Designing an antibody Fv against a DUF3343 protein

The binder covers a patch on a DUF3343 domain-containing protein from a Clostridiaceae bacterium. Two helical stretches, a loop and a short piece of strand form this surface, which mixes nonpolar and charged side chains with exposed backbone.

Target sequence: MEQQPEKKVNYVFLPDTASVMALYEVVHGASIRCTIAPTPREADHCCGVCLIFEDDTMQNKIRELAEAHAIPIDAFWSQSDRNDPERYRFC

Starting Fv: VH: QVQLQQPGAELVKPGTSMKLSCKASGYDLTLYAFHWVKQRPGQGLEWIGMILFLDGYTKYNENFKSKATLTVDKSSSTAYMQFSSLTSEDSAVYYCVRRGLTINKLGDLDEYWGQGTTLTVSS VL: DIVLTQSPASLAVSLGQRATISCRASESLTLSGVSYLHWYQQKPGQPPKLLIFRASKLQSGIPVRFSGSGSRTDFTLTINPVEADDVATYYCHQDVQPPQTFGSGTKLEIK

This is the structural model for those sequences.
Amino acid sequence: MEQQPEKKVNYVFLPDTASVMALYEVVHGASIRCTIAPTPREADHCCGVCLIFEDDTMQNKIRELAEAHAIPIDAFWSQSDRNDPERYRFC
Amino acid sequence: QVQLQQPGAELVKPGTSMKLSCKASGYDLTLYAFHWVKQRPGQGLEWIGMILFLDGYTKYNENFKSKATLTVDKSSSTAYMQFSSLTSEDSAVYYCVRRGLTINKLGDLDEYWGQGTTLTVSS
Amino acid sequence: DIVLTQSPASLAVSLGQRATISCRASESLTLSGVSYLHWYQQKPGQPPKLLIFRASKLQSGIPVRFSGSGSRTDFTLTINPVEADDVATYYCHQDVQPPQTFGSGTKLEIK
């Protein structure tokens, strides 16, 4: 079995759909690749959509952009965090 | 009222370096990106790149990476584009464009164009 | 790079009639339900002026006789009725992904 390239998917959880759309707009406007996606069930987060991004080095910039635009972020989550589902209970 | 101040014209010799300025007036620019656009006479518009005023993060058109360097100076509210080694191919009008990262409160695209700097590279 | 192809390159329209300008993209400009296609008017000696953003949204201060439509790869700017002040070159522009690109322009004249 060949070892597959590790693909890390990072998530941003926000309180509501309006916040998700607002942050997406800001991050896209900064030319940072991100996608709106369904919230993983294991996260048990009340908003059914989230943002995902692949470039790990962008997390702090996304946080800075959200803070500058007064967009609330509930959590950042990654594949390494999925073994602790209580970490994402924000409702 | 938004204003972007660019020098109207610059005349320079081939092989020199120079820095074009774009001074924004009147507010905190931390929520804005500045884009630069080239227009040669009788030709269309080319996007050079963008810079975030917040922290200087840049994205370049690959065709301009070796020609132009974008910077910002927060204390003077000024965006800059520095050219390396100018040639006659660089003669054009250069626009700076201030762009908000979100739709503004009026529901509009928050975008304002400078009047442009006409750069002439001639021996 | 996304190529934007405008047609026609020029057109002449009688005052009071309809002008239609097309912009076709080499790749979809629609991402997450938003079409990142914008229309600009440029008169000689002036910077481009934004008319329509995100395919169909009218910028404040722009007359309602300007309208935009389309999605994905095919977009249209409509001017109806055409007035003398509309003599200009019109450009489409995409910012769905870098590098941002512009169409080659359409010159509008009054016949």
């Amino acid at each position: 079995m060949e070892q597959q390239p590790e693909k890390k998917v990072n998530y941003v959880f926000l309180p509501d759909t309006a916040s998700v759309m607002a942050l997406y707009e800001v991050v896209h406007g900064a030319s940072i690749r991100c996608t709106i996606a369904p919230t993983p069930r294991e996260a048990d987060h009340c908003c059914g959509v989230c943002l995902i991004f692949e470039d790990d080095t962008m997390q702090n910039k996304i946080r800075e952009l959200a803070e500058a635009h007064a967009i609330p972020i509930d959590a950042f989550w990654s594949q390494s965090d999925r073994n602790d589902p209580e970490r994402y209970r924000f409702c | 009222q938004v204003q972007l101040q660019q020098p109207g014209a610059e005349l320079v010799k081939p092989g020199t370096s120079m820095k074009l300025s774009c001074k924004a007036s009147g507010y905190d620019l931390t929520l804005y990106a500045f884009h630069w656009v080239k227009q040669r006479p009788g030709q269309g518009l080319e996007w050079i790149g963008m810079i975030l005023f917040l922290d200087g993060y840049t994205k370049y058109n690959e065709n301009f990476k070796s020609k132009a360097t974008l910077t910002v100076d927060k204390s003077s509210s000024t965006a800059y584009m520095q050219f390396s080694s100018l040639t006659s191919e660089d003669s054009a009008v250069y626009y700076c464009v201030r762009r908000g990262l979100t739709i503004n409160k009026l529901g509009d695209l928050d975008e304002y164009w400078g009047q442009g700097t006409t750069l002439t590279v001639s021996s | 790079d996304i190529v934007l192809t405008q047609s026609p390159a020029s057109l002449a329209v009688s005052l009071g009639q309809r002008a239609t300008i097309s912009c076709r993209a080499s790749e979809s400009l629609t991402l997450s339900g938003v079409s990142y296609l914008h229309w600009y008017q440029q008169k000689p000696g002036q910077p481009p002026k934004l008319l329509i953003f995100r395919a169909s949204k009218l910028q404040s201060g722009i007359p309602v006789r300007f309208s935009g439509s389309g999605s994905r790869t095919d977009f249209t700017l409509t001017i109806n009725p055409v007035e003398a002040d509309d003599v200009a070159t019109y450009y489409c522009h995409q910012d769905v992904q870098p590098p941002q690109t512009f169409g080659s322009g359409t010159k509008l004249e009054i016949k």

Every structure and outcome here is computed, and none rests on a measurement of affinity. Binder residues carry H: for the heavy chain or L: for the light chain, while target residues have no prefix. Numbering runs sequentially along each chain. Each mutant is made from, and compared with, the best design so far, called the incumbent.

1. H:D55E, in CDR-H2, is expected to reduce affinity. H:Asp55 forms a salt bridge with Lys61 while lying near the like-charged Glu64. Glutamate, one methylene longer, loses the bridge but stays near Glu64, so it probably keeps the repulsion without the attraction. Elsewhere, H:Leu101 leaves His69, and the backbone of L:Leu31 gains a hydrogen bond to Tyr24.

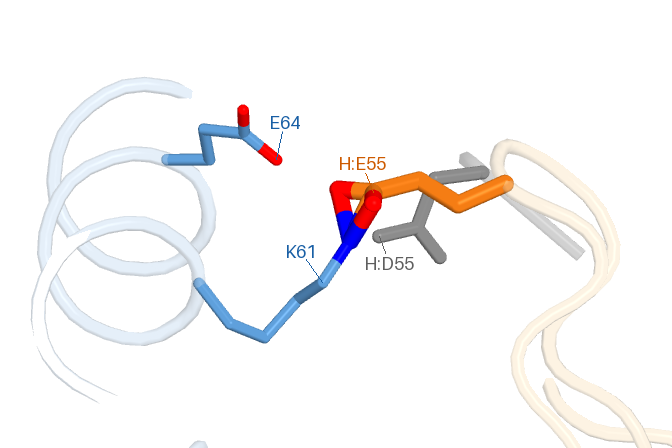
H:D55E beside Lys61 and Glu64, with the old side chain gray, the new one orange and target residues blue. The close-ups each come from a single predicted structure, whose polar contacts are dashed; the discussion ignores those that don't recur across predictions.

2. H:L52K is predicted to diminish binding sharply. H:Leu52 of CDR-H2 rests against Ala30, whose methyl group suits a nonpolar partner. With lysine there, the Fv cannot be placed reliably on the target. A plausible cause is the cost of bringing a charge into a nonpolar contact.

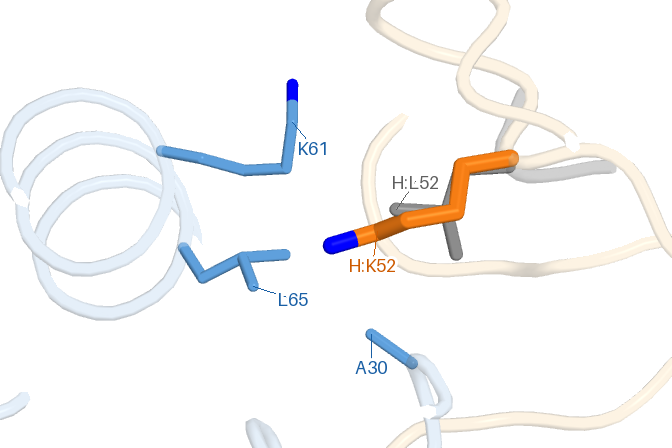
H:L52K overlaid on the incumbent's pose, with Ala30, Lys61 and Leu65.

3. The mutant H:L31F + L:S32Y is expected to be a weaker binder. In CDR-H1, phenylalanine lies against Ala68 and His69 just as leucine does. In CDR-L1, serine touches both Tyr24 and Ile36, whereas tyrosine retains only Ile36. The backbone of L:Pro98 gains a hydrogen bond to Arg33, and H:Leu101 loses His69. Tyrosine may be too bulky for its site, although the two mutations are not separated here.

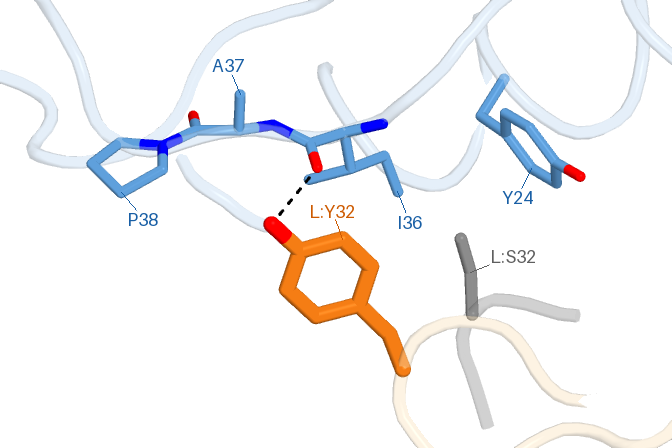
L:S32Y with Tyr24, Ile36, Ala37 and Pro38.

4. H:K59Y + H:L101N is expected to hurt badly. In the incumbent, H:Lys59 of CDR-H2 contacts Ser31, and H:Leu101 of CDR-H3 nestles among Val26, Gly29 and His69, spanning both helical stretches. The mutant has no dependable binding geometry. A polar amide seems a poor substitute for that leucine, but the tyrosine may share the blame.

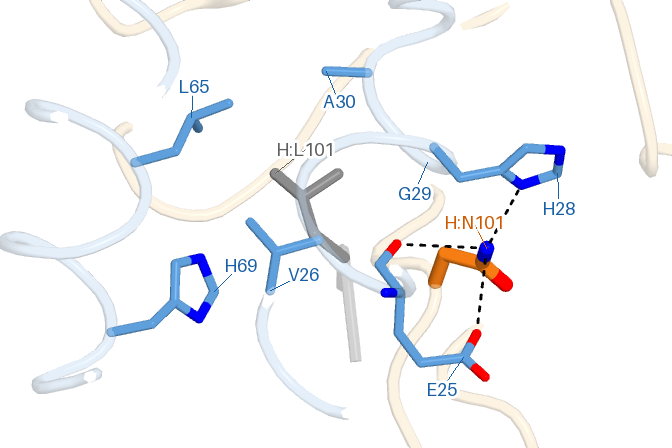
H:L101N amid target residues including Val26, Gly29 and His69.

5. With H:L54K, in CDR-H2, affinity is expected to fall. Leucine only grazes Glu64, and lysine only brushes Ala68. One might anticipate a salt bridge between the new amine and Glu64, but none appears. Such marginal contacts do not explain the loss.

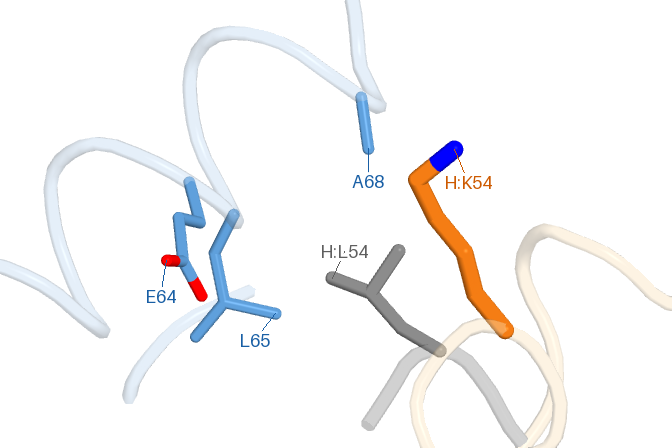
H:L54K near Glu64, Leu65 and Ala68.

6. H:L31Y + H:L52A is expected to give a much weaker binder. The two leucines cover separate spots, H:Leu31 on Ala68 and His69 and H:Leu52 on Ala30, and replacing both leaves the docking uncertain. Alanine may be too short to reach Ala30, while tyrosine adds bulk and a hydroxyl that needs a partner. Either could be responsible.

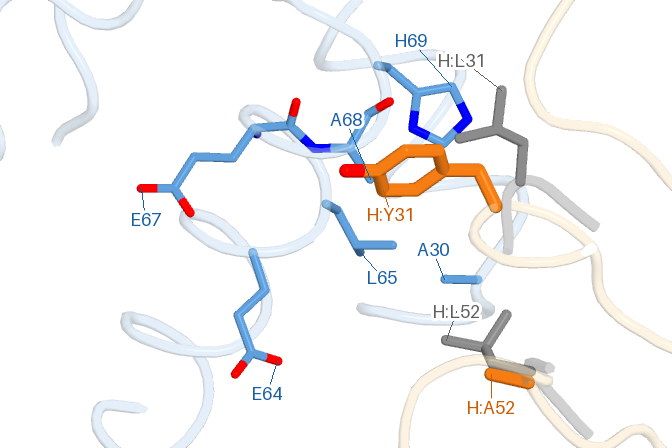
H:L31Y + H:L52A overlaid on the incumbent's pose, with target residues including Ala30, Ala68 and His69.

7. H:L31Y + H:Y57H is predicted to diminish binding greatly. H:Tyr57 of CDR-H2 lies across Ile32, Met58 and Lys61, and the mutant yields no trustworthy complex for comparison. The smaller histidine ring might cover this patch less well. However, H:L31Y also occurs in the previous mutant, which makes it a suspect without isolating it.

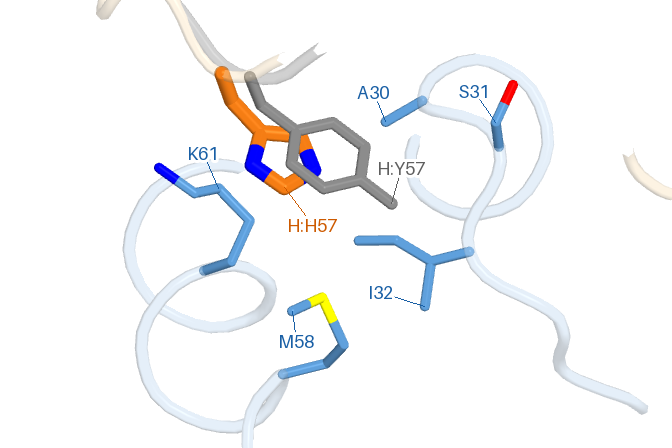
H:Y57H with nearby target residues, among them Ile32, Met58 and Lys61.

8. H:Y57D + L:V34I is expected to enhance affinity, and this mutant becomes the incumbent. H:Asp57 trades the tyrosine's broad packing for a salt bridge, offering Lys61 a second carboxylate. In CDR-L1, L:Val34 has no consistent contact, but the slightly larger isoleucine reaches Tyr24. Both changes make chemical sense, and neither can be credited alone.

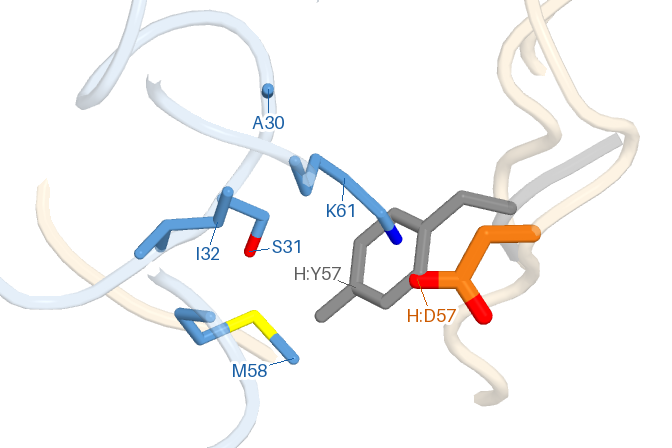
H:Y57D with Ala30, Ser31, Ile32, Met58 and Lys61.

9. L:L31N, in CDR-L1, is predicted to boost binding and is carried forward. Leucine merely skims Tyr24, His28, Cys34 and Thr35. Asparagine settles against Tyr24, hydrogen-bonds to it through both backbone and side chain, and also bonds to the backbone of Cys34. H:Thr102 gains contact with Glu25 as well. An amide can both donate and accept hydrogen bonds, so it likely satisfies polar groups that a leucine side chain cannot.

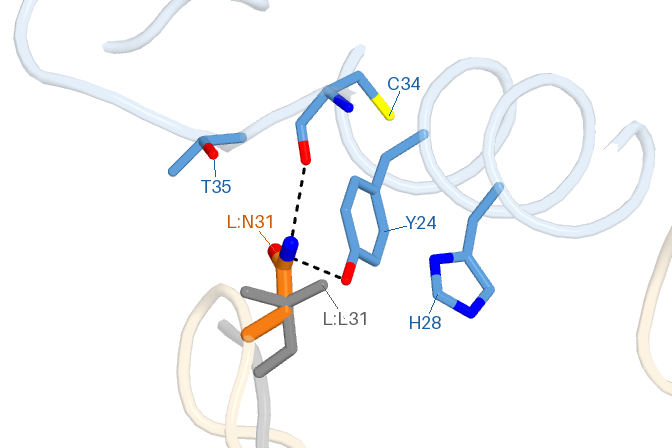
L:L31N among Tyr24, His28, Cys34 and Thr35.

10. H:D57W + L:N31L is expected to hurt, so the incumbent stays. Tryptophan spreads over Ala30, Ile32, Met58 and Lys61 but forfeits the salt bridge. The restored leucine keeps the backbone hydrogen bond to Tyr24 and touches Thr35, yet lacks both bonds made by the amide. H:Met50 and H:Lys59 also let go of Ser31. The added nonpolar contact apparently fails to repay these losses.

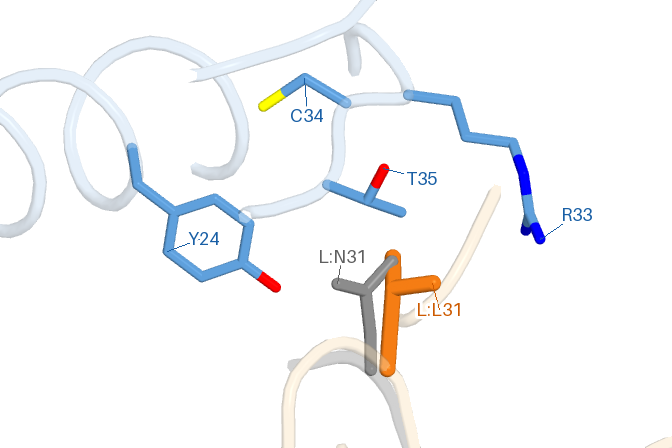
L:N31L with Tyr24, Arg33, Cys34 and Thr35.

11. H:D108G + L:K57R is expected to leave affinity about the same and is not kept. These positions, in CDR-H3 and CDR-L2 respectively, make no lasting contact with the target before or after mutation. Belonging to a CDR does not by itself put a residue in the interface.

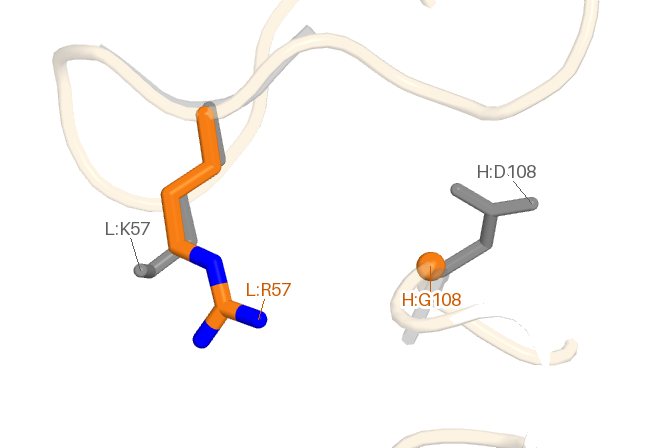
H:D108G + L:K57R, with no target residue close enough to draw.

12. H:T102V + H:N104T, both in CDR-H3, is expected neither to help nor to hurt, and the incumbent stands. H:Thr102 leans on Glu25 and Val26, while the similarly shaped valine makes only glancing contact with these, Ala22 and His69. Neither H:Asn104 nor its replacement engages the target steadily. The threonine's packing therefore seems to contribute little.

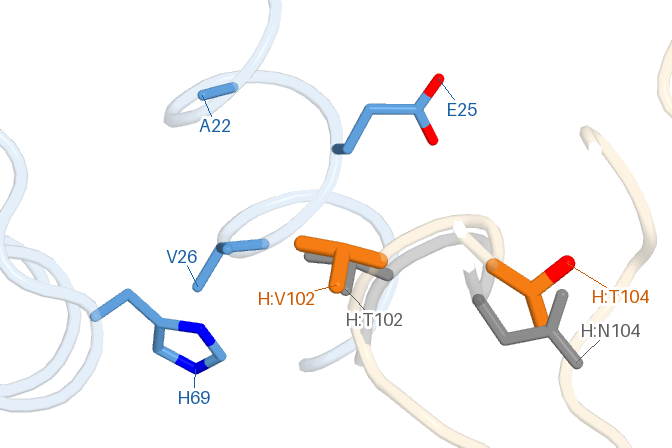
H:T102V + H:N104T with Ala22, Glu25, Val26 and His69.

13. H:D55E, now made in the current incumbent, is expected to reduce affinity. Glutamate again loses the salt bridge to Lys61, this time ending up in faint contact with Leu65. It also leaves Glu64, so repulsion cannot explain both results. The shared feature is the missing bridge, which suggests that aspartate's shorter reach fits this site.

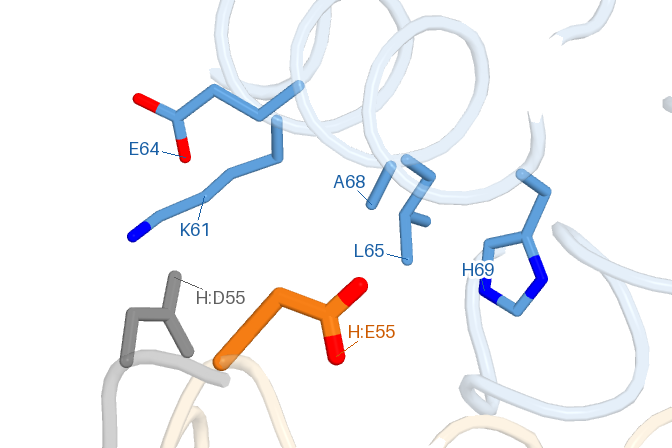
H:D55E with Lys61, Glu64, Leu65, Ala68 and His69.

14. For H:T102V + L:Y36F, predicted binding is essentially unchanged, and neither mutation is adopted. Valine holds on to Glu25 but not Val26. In CDR-L1, phenylalanine preserves the tyrosine's ring contacts with Tyr24 and His28 while dropping its hydrogen bond to Tyr24. The ring appears to matter more than the hydroxyl, although renewed contact between L:Ile34 and Tyr24 could mask a loss.

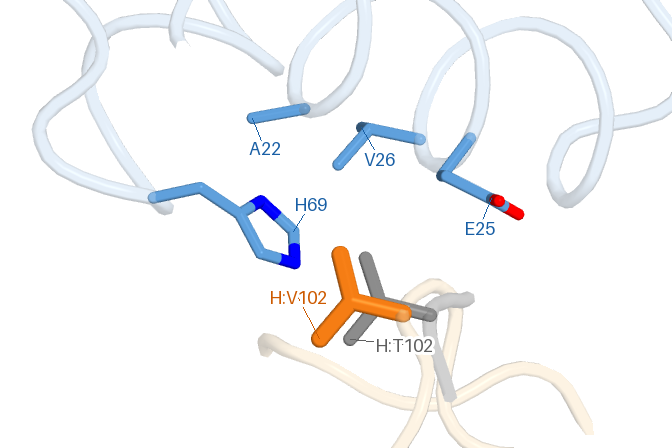
H:T102V beside Ala22, Glu25, Val26 and His69.

15. H:L31F + L:V96T is expected to be neither a stronger nor a weaker binder and is set aside. Phenylalanine again takes over leucine's contacts with Ala68 and His69, and in CDR-L3 threonine, like valine, scarcely reaches His28. L:Asn31 gains a hydrogen bond to Thr35, while H:Met50 loses Ser31. Tolerance of H:L31F here points toward L:S32Y as the problem in mutant 3, though the backgrounds differ.

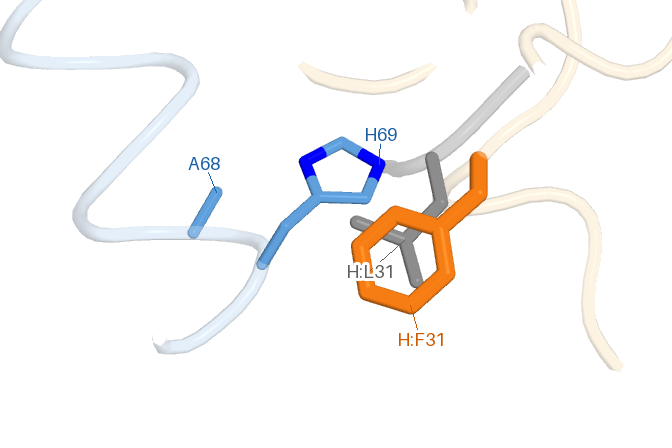
H:L31F against Ala68 and His69.

The best design overall is mutant 9, which carries H:Y57D + L:L31N + L:V34I. It is expected to be a much stronger binder than the starting Fv, and its interface is modelled with moderate confidence.

Final Fv: VH: QVQLQQPGAELVKPGTSMKLSCKASGYDLTLYAFHWVKQRPGQGLEWIGMILFLDGDTKYNENFKSKATLTVDKSSSTAYMQFSSLTSEDSAVYYCVRRGLTINKLGDLDEYWGQGTTLTVSS VL: DIVLTQSPASLAVSLGQRATISCRASESLTNSGISYLHWYQQKPGQPPKLLIFRASKLQSGIPVRFSGSGSRTDFTLTINPVEADDVATYYCHQDVQPPQTFGSGTKLEIK

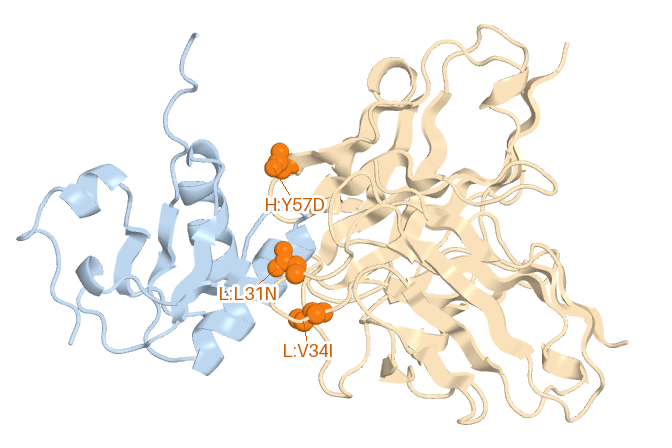
The final complex, with the target pale blue, the binder pale orange and side chains that differ from the start as orange spheres.

Around Lys61, the predictions favor short acidic side chains: H:Asp55 and, on evidence from paired mutations only, H:Asp57. Along the helices they favor nonpolar packing, with H:Met50 and H:Leu52 on Ala30, H:Leu101 among Val26, Gly29 and His69, and H:Leu31, or phenylalanine in its place, on Ala68 and His69.

Around Tyr24 and the backbone from Cys34 to Ile36, they favor small hydrogen-bonding residues. L:Asn31 is the one gain traced to a single mutation, and L:Ser32 bonds to the Ile36 backbone beside it. The ring of L:Tyr36 covers Tyr24 and His28. L:Arg54 pairs with Glu25 and the backbone of L:Asp95 bonds to His28, though neither is tested by mutation.

The predictions disfavor lengthening H:Asp55 to glutamate and replacing H:Leu52 or H:Leu54 with lysine. Less certainly, because these mutations come in pairs, they also argue against shrinking H:Leu52, making H:Leu101 polar, and putting tyrosine in place of H:Leu31 or L:Ser32.